User: The target is a YCII-related domain-containing protein from Corynebacterium.

Target sequence: MKYFAVHYQYADESPEIVALRPVHREWLAALGAADQLVGSGPYTDGQGGALIIIRLPETATVSDAEELMDEDPFSREKALEGRSIREWNPVLNVFRSPDEDLN

Starting antibody Fv, numbered sequentially along each chain: VH: EVQLVESGGGLIQPGGSLRLSCVVSGFGLFVARLSWIRQAPGKGLEWVSVIRPAGQINYADSVKGRFTISRDSSQNTLYLQMNSLRAEDTAVYYCARSGLRGHAWGQGTLVTVSS VL: DIQMTQSPSPLSASVGDRVTITCQASQDIRSILNWYQQKPGKAPKLLIHDASSLQAGVPSRFSGSGSGTDFTFTISSLQPEDIATYYCQQDSFYTTTFGGGTKVEIK

Structure prediction before any mutation:
Amino acid sequence: MKYFAVHYQYADESPEIVALRPVHREWLAALGAADQLVGSGPYTDGQGGALIIIRLPETATVSDAEELMDEDPFSREKALEGRSIREWNPVLNVFRSPDEDLN
Amino acid sequence: EVQLVESGGGLIQPGGSLRLSCVVSGFGLFVARLSWIRQAPGKGLEWVSVIRPAGQINYADSVKGRFTISRDSSQNTLYLQMNSLRAEDTAVYYCARSGLRGHAWGQGTLVTVSS
Amino acid sequence: DIQMTQSPSPLSASVGDRVTITCQASQDIRSILNWYQQKPGKAPKLLIHDASSLQAGVPSRFSGSGSGTDFTFTISSLQPEDIATYYCQQDSFYTTTFGGGTKVEIK
């Protein structure tokens, strides 16, 4: 699997982001069901934005990741102020907590 | 180079079934939004169905319950299973890739539903 | 259930004329609107995405503008090779809808 770090830029408290968040989360859940989502969440420092970690087949490129993320309701509805995507190597993977296996 | 090639069209009687295929190349099937769009002779474009990378599917009301979109990533192929065909389903059927990073259409395959 | 109303249809013009086609959405679609050209017997070709962004290789005489519900497509100086039917398309997250088309003919 090849991993990508996706950084979203949007204002904290953006009305468009707040309005779209339910359909955005629905889309993320579909990525999760397709084993394409590793983790997602907003930054909590008051500056807005979010981090999303995705995984794709080993042959994937940054261009493939860009195409996938273009389908996010946030991207489709032009709600983001910016987005950047970089290939990422999970040398140490600590996202799986003991509770993930129980949930 | 991005290519989409439809096949499987033909003449069928009302009530019949037909499966269309769209073989794709030049992009990752698993990241693309893929659609079927049709055009009746002398008429405008009509969206039929979409399948998204994560498997989310939507249908136009006119075909819901009769048509099924699917894909096979191992064969790089998008399908449209059409059941309970009606005369108004007569059209050229296009498969298309949509997105900011790549729009492409096939050349279409003709489906004629007639007695 | 977003309806797209496209006008005029049909349209006749002379070579060199400025051609304007309008498209109106039944609800706010922001700028998520595309313009396609279709020549007889051919698949549609995307000219403009997101209301105003010109696809690579598309001549600069084609342009688009608008947001919300009202959109305009313009050919600044009609050429003989521009004989085609033009479609607007809204492309929201759940569904997509095409306008009825505008057939552009040379007088």

All structures and binding changes here are computed, not measured.

What does heavy-chain Q56M + light-chain Y94D do?

Expert: Q56 touches target A30, and Y94 touches target V23. Predicted binding is essentially unchanged, so the starting design remains the template. M56 keeps its contact, while D94 has no stable partner, suggesting that the tyrosine's packing is dispensable.

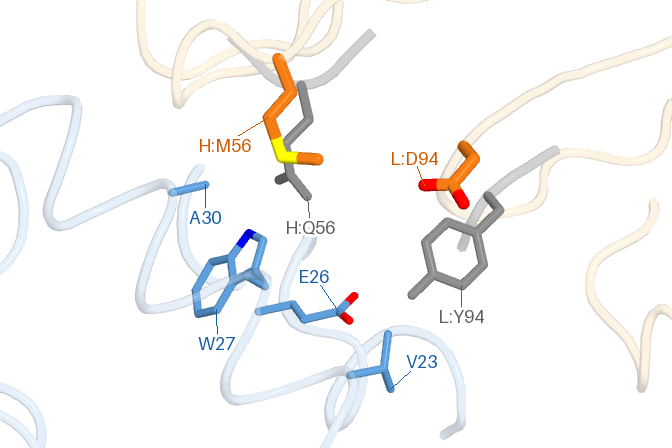
Heavy-chain Q56M + light-chain Y94D, with old side chains gray, new ones orange, and target residues including V23 and A30 blue. Only one of the repeated predictions is pictured each time, with dashes for its possible hydrogen bonds; some don't hold up in repeat predictions, and the text doesn't count them.

User: What about heavy-chain R101H + light-chain I32H?

Expert: R101 forms salt bridges with target E66 and D70; I32 rests against target R76 and E77. The predicted effect is neutral, and the template stays. H101 loses both bridges but hydrogen-bonds to target D70, while H32 hydrogen-bonds to both its neighbors. Gains may offset losses.

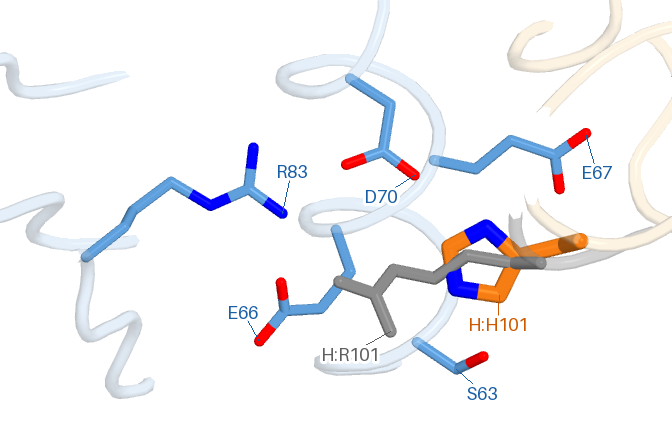
Heavy-chain R101H beside target E66, E67 and D70.

User: And heavy-chain F30I + light-chain S92R?

Expert: F30 touches target L56 and P57, its backbone hydrogen-bonding to Q36; S92's backbone bonds to target R76. Predicted binding is improved, and both substitutions enter the template. I30 retains only target P57, while R92 adds a salt bridge to target E77. That charge pairing may explain the gain, though neither substitution is isolated.

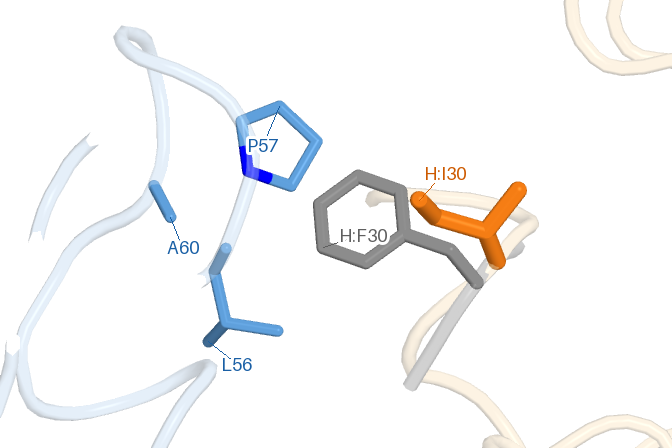
Heavy-chain F30I beside target L56, P57 and A60.

User: How does heavy-chain R52N fare?

Expert: R52 pairs with target E71 but lies near the positive target R76. The variant is superior by the score and becomes the template. N52 only grazes target W27 and E71, and heavy-chain Q56 gains contact with that tryptophan. Relieving repulsion probably outweighs the lost salt bridge.

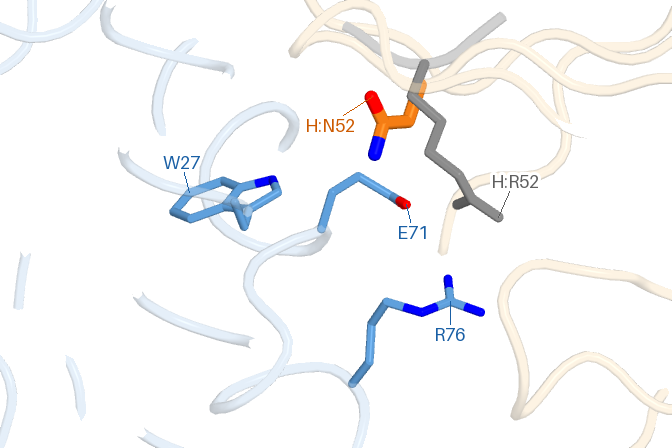
Heavy-chain R52N near target W27, E71 and R76.

User: What happens with light-chain R30K?

Expert: R30 forms salt bridges with target E16 and E77 and hydrogen-bonds to the latter's backbone. Predicted binding is unchanged, so the template keeps arginine. Lysine reproduces these interactions, suggesting either positive side chain serves.

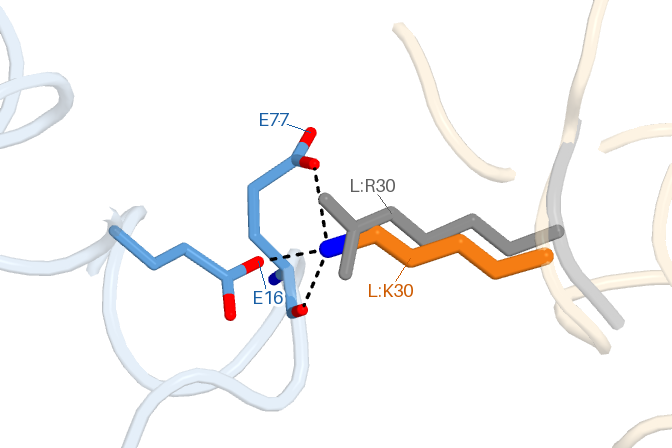
Light-chain R30K beside target E16 and E77.

User: And heavy-chain R101Y?

Expert: R101 lies against target E66, E67 and D70, bridging to E66 and D70. The substitution is predicted to impair binding and is dropped. Tyrosine merely brushes target D70. This acidic patch seems to want a charged or hydrogen-bonded partner, which the earlier histidine still supplied.

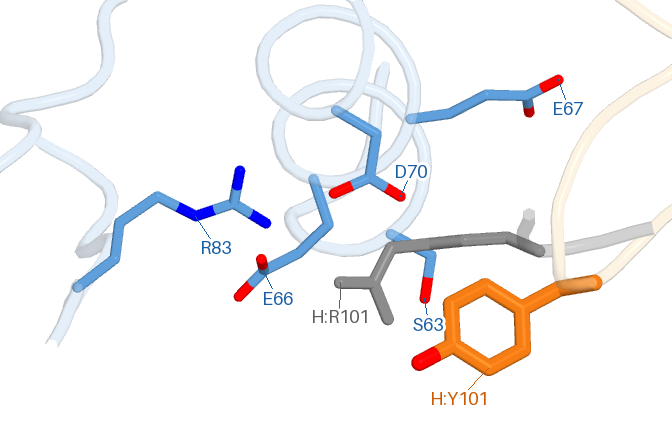
Heavy-chain R101Y near target E66, E67 and D70.

User: What does heavy-chain P53G do?

Expert: P53 sits against target L68 and E71. Predicted binding is greatly improved, and glycine joins the template. Its backbone hydrogen-bonds to target Q36, and heavy-chain N52 settles against target E71. Removing the proline ring frees a backbone NH and loosens the loop, plausibly allowing a closer fit.

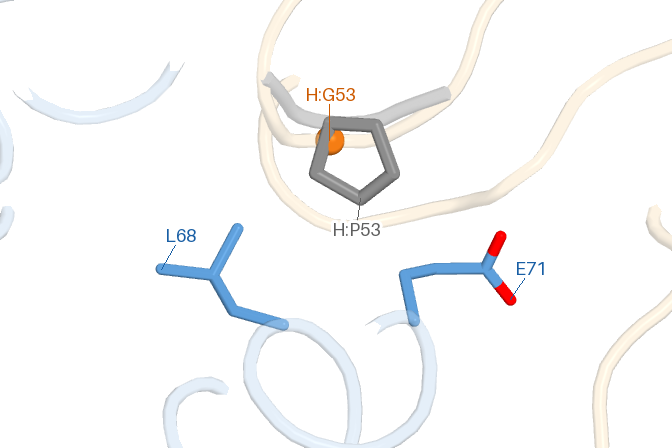
Heavy-chain P53G beside target L68 and E71.

User: How about light-chain S31D + F93L?

Expert: Neither residue consistently touches the target in this template. The pair comes out level in the prediction and is not kept. D31 forms a salt bridge with target K78, while L93 contacts target P73, R76 and E77. The added contacts do not explain the flat result.

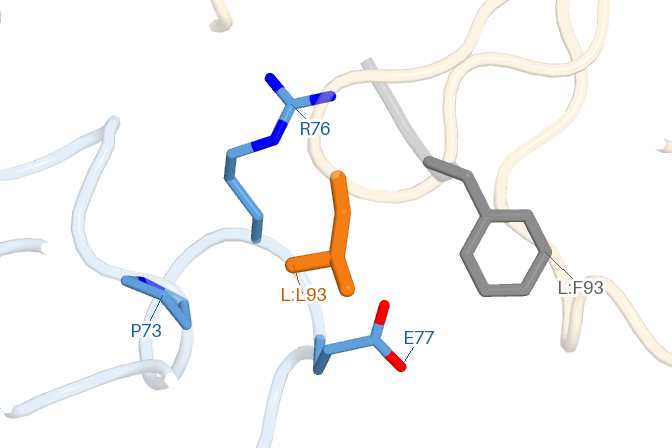
Light-chain F93L near target P73, R76 and E77.

User: And light-chain S31D alone?

Expert: S31 has no stable target partner. The predicted effect is neutral, leaving the template as it is. The bridge to target K78 appears again, perhaps only repaying the cost of displacing water from the charges.

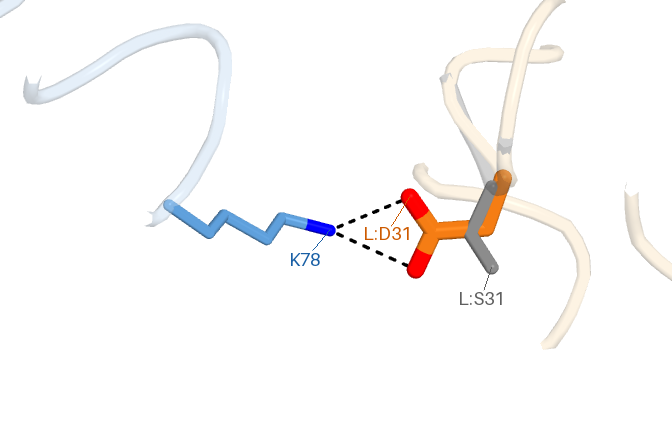
Light-chain S31D beside target K78.

User: What comes of heavy-chain G102F?

Expert: G102 makes no lasting target contact. Predicted binding is unchanged, and glycine stays. F102 leans on target E67, but heavy-chain R101 loses its packing against target E66 and E67, so one contact may simply replace another.

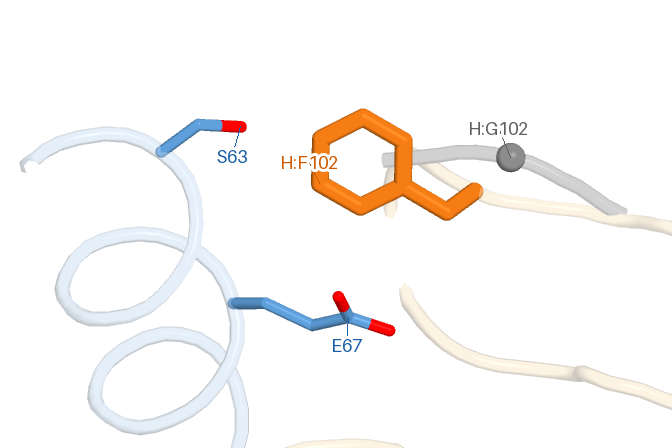
Heavy-chain G102F near target S63 and E67.

User: What about heavy-chain A54V + light-chain R92E?

Expert: A54 touches target A30 and L31, and R92 pairs with target E77. This trial comes out far behind in the prediction and is discarded. V54 adds contact with target W27, while E92 puts a negative charge beside target E77. Repulsion is the likely cause, although crowding by valine cannot be excluded.

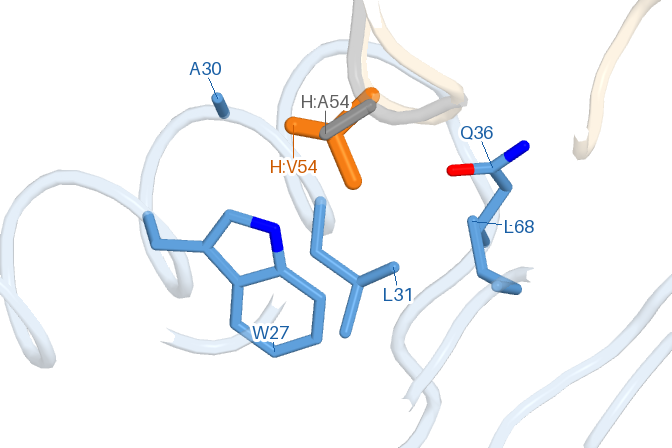
Heavy-chain A54V near target W27, A30 and L31.

User: And heavy-chain N52F + light-chain D91A?

Expert: N52 touches target E71; D91 holds target R76 through a salt bridge and a backbone hydrogen bond. Predicted binding is sharply reduced, so the template stands. A91 keeps only the backbone bond. F52 still touches target E71, but heavy-chain Q56 loses target W27. The missing charge, the bulky ring or both could be responsible.

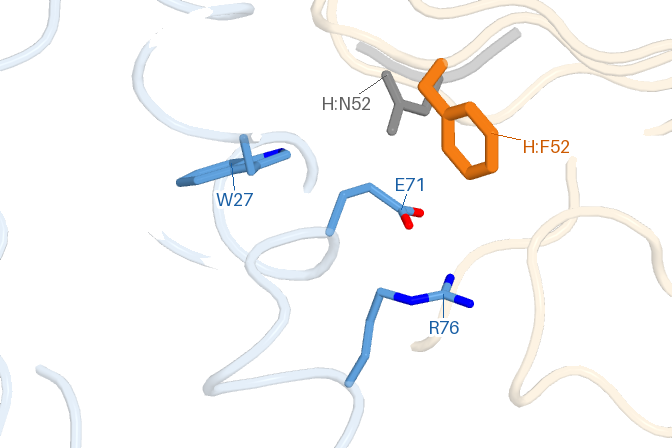
Heavy-chain N52F beside target W27, E71 and R76.

User: How does light-chain D50G fare?

Expert: D50 forms a salt bridge with target K78. The variant is about equal by the score and is not adopted. Glycine loses the contact, again suggesting that pairing with this lysine contributes little.

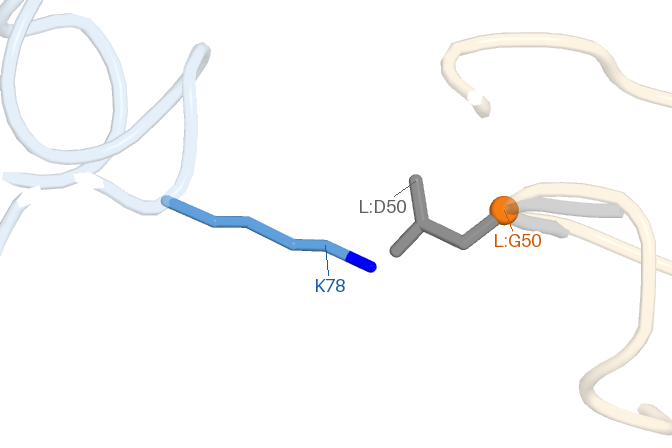
Light-chain D50G near target K78.

User: And heavy-chain L100I?

Expert: L100 rests against target D70. Predicted binding is unchanged, and leucine stays. Isoleucine makes the same contact, so side-chain branching appears unimportant here.

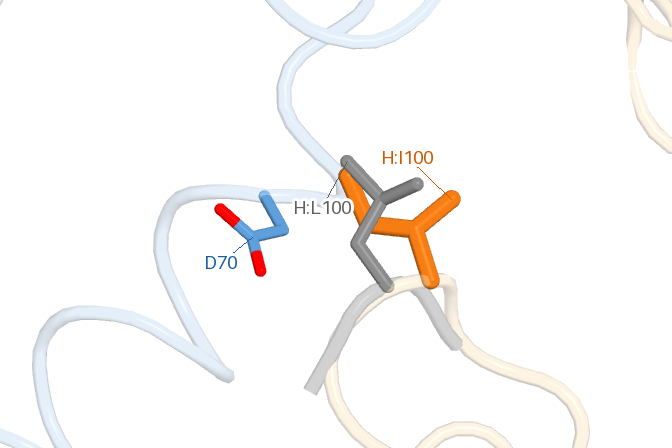
Heavy-chain L100I beside target D70.

User: What does heavy-chain G28L + light-chain R30K do?

Expert: G28 scarcely reaches target D64, while R30 pairs with target E16 and E77. The predicted effect is positive, and both enter the template. L28 lies against target D64, K30 preserves both salt bridges, and heavy-chain I30 gains a backbone hydrogen bond to target Q36. Since R30K alone was neutral on an earlier template, leucine is the likelier contributor.

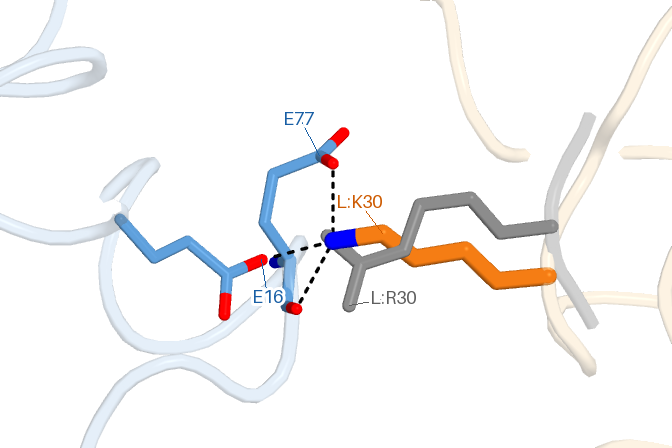
Light-chain R30K near target E16 and E77.

User: What about heavy-chain I30L + Q56H?

Expert: I30 touches target P57 and bonds to Q36; Q56 touches target W27 and A30. The pair is inferior by the score and is dropped. Both new residues keep their packing, but the bond to target Q36 disappears, as does light-chain D91's salt bridge to target R76. Those losses may explain the decline, which cannot be assigned to either substitution.

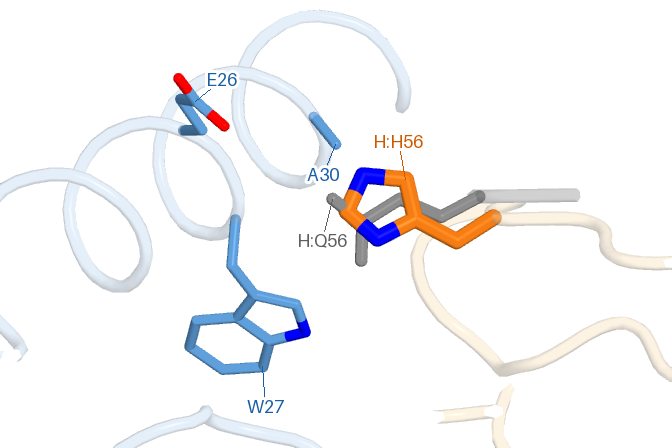
Heavy-chain Q56H beside target E26, W27 and A30.

User: Which design is best overall, and what does this target want?

Expert: The best carries heavy-chain G28L + F30I + R52N + P53G and light-chain R30K + S92R. Its predicted binding is greatly improved over the start, with a confidently modelled interface.

Final sequences: VH: EVQLVESGGGLIQPGGSLRLSCVVSGFLLIVARLSWIRQAPGKGLEWVSVINGAGQINYADSVKGRFTISRDSSQNTLYLQMNSLRAEDTAVYYCARSGLRGHAWGQGTLVTVSS VL: DIQMTQSPSPLSASVGDRVTITCQASQDIKSILNWYQQKPGKAPKLLIHDASSLQAGVPSRFSGSGSGTDFTFTISSLQPEDIATYYCQQDRFYTTTFGGGTKVEIK

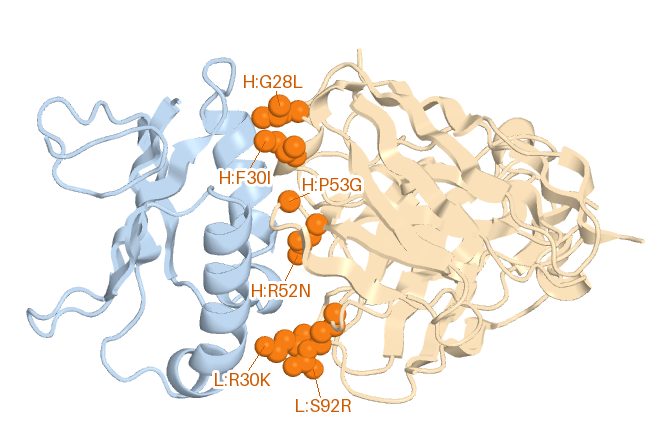
The final complex, with the target pale blue, the binder pale orange, and side chains differing from the start as orange spheres.

The predictions favor positive side chains facing the target's acids: heavy-chain R101 at target E66 and D70, light-chain R92 at target E77, and lysine or arginine at light-chain position 30. Heavy-chain R33 and R97 also form salt bridges, though neither was varied. Near target R76, the preference appears to be for acidic light-chain D91 and a small, neutral residue at heavy-chain position 52.

They also favor glycine at heavy-chain position 53, leucine at 28 and isoleucine at 30, with backbone hydrogen bonds to target Q36. Extra contacts alone, especially with target K78, bring little predicted benefit. The predictions argue against tyrosine at heavy-chain position 101 and, from paired substitutions only, against an acid at light-chain 92, losing the charge at light-chain 91, bulkier residues at heavy-chain 52 and 54, and heavy-chain I30L + Q56H.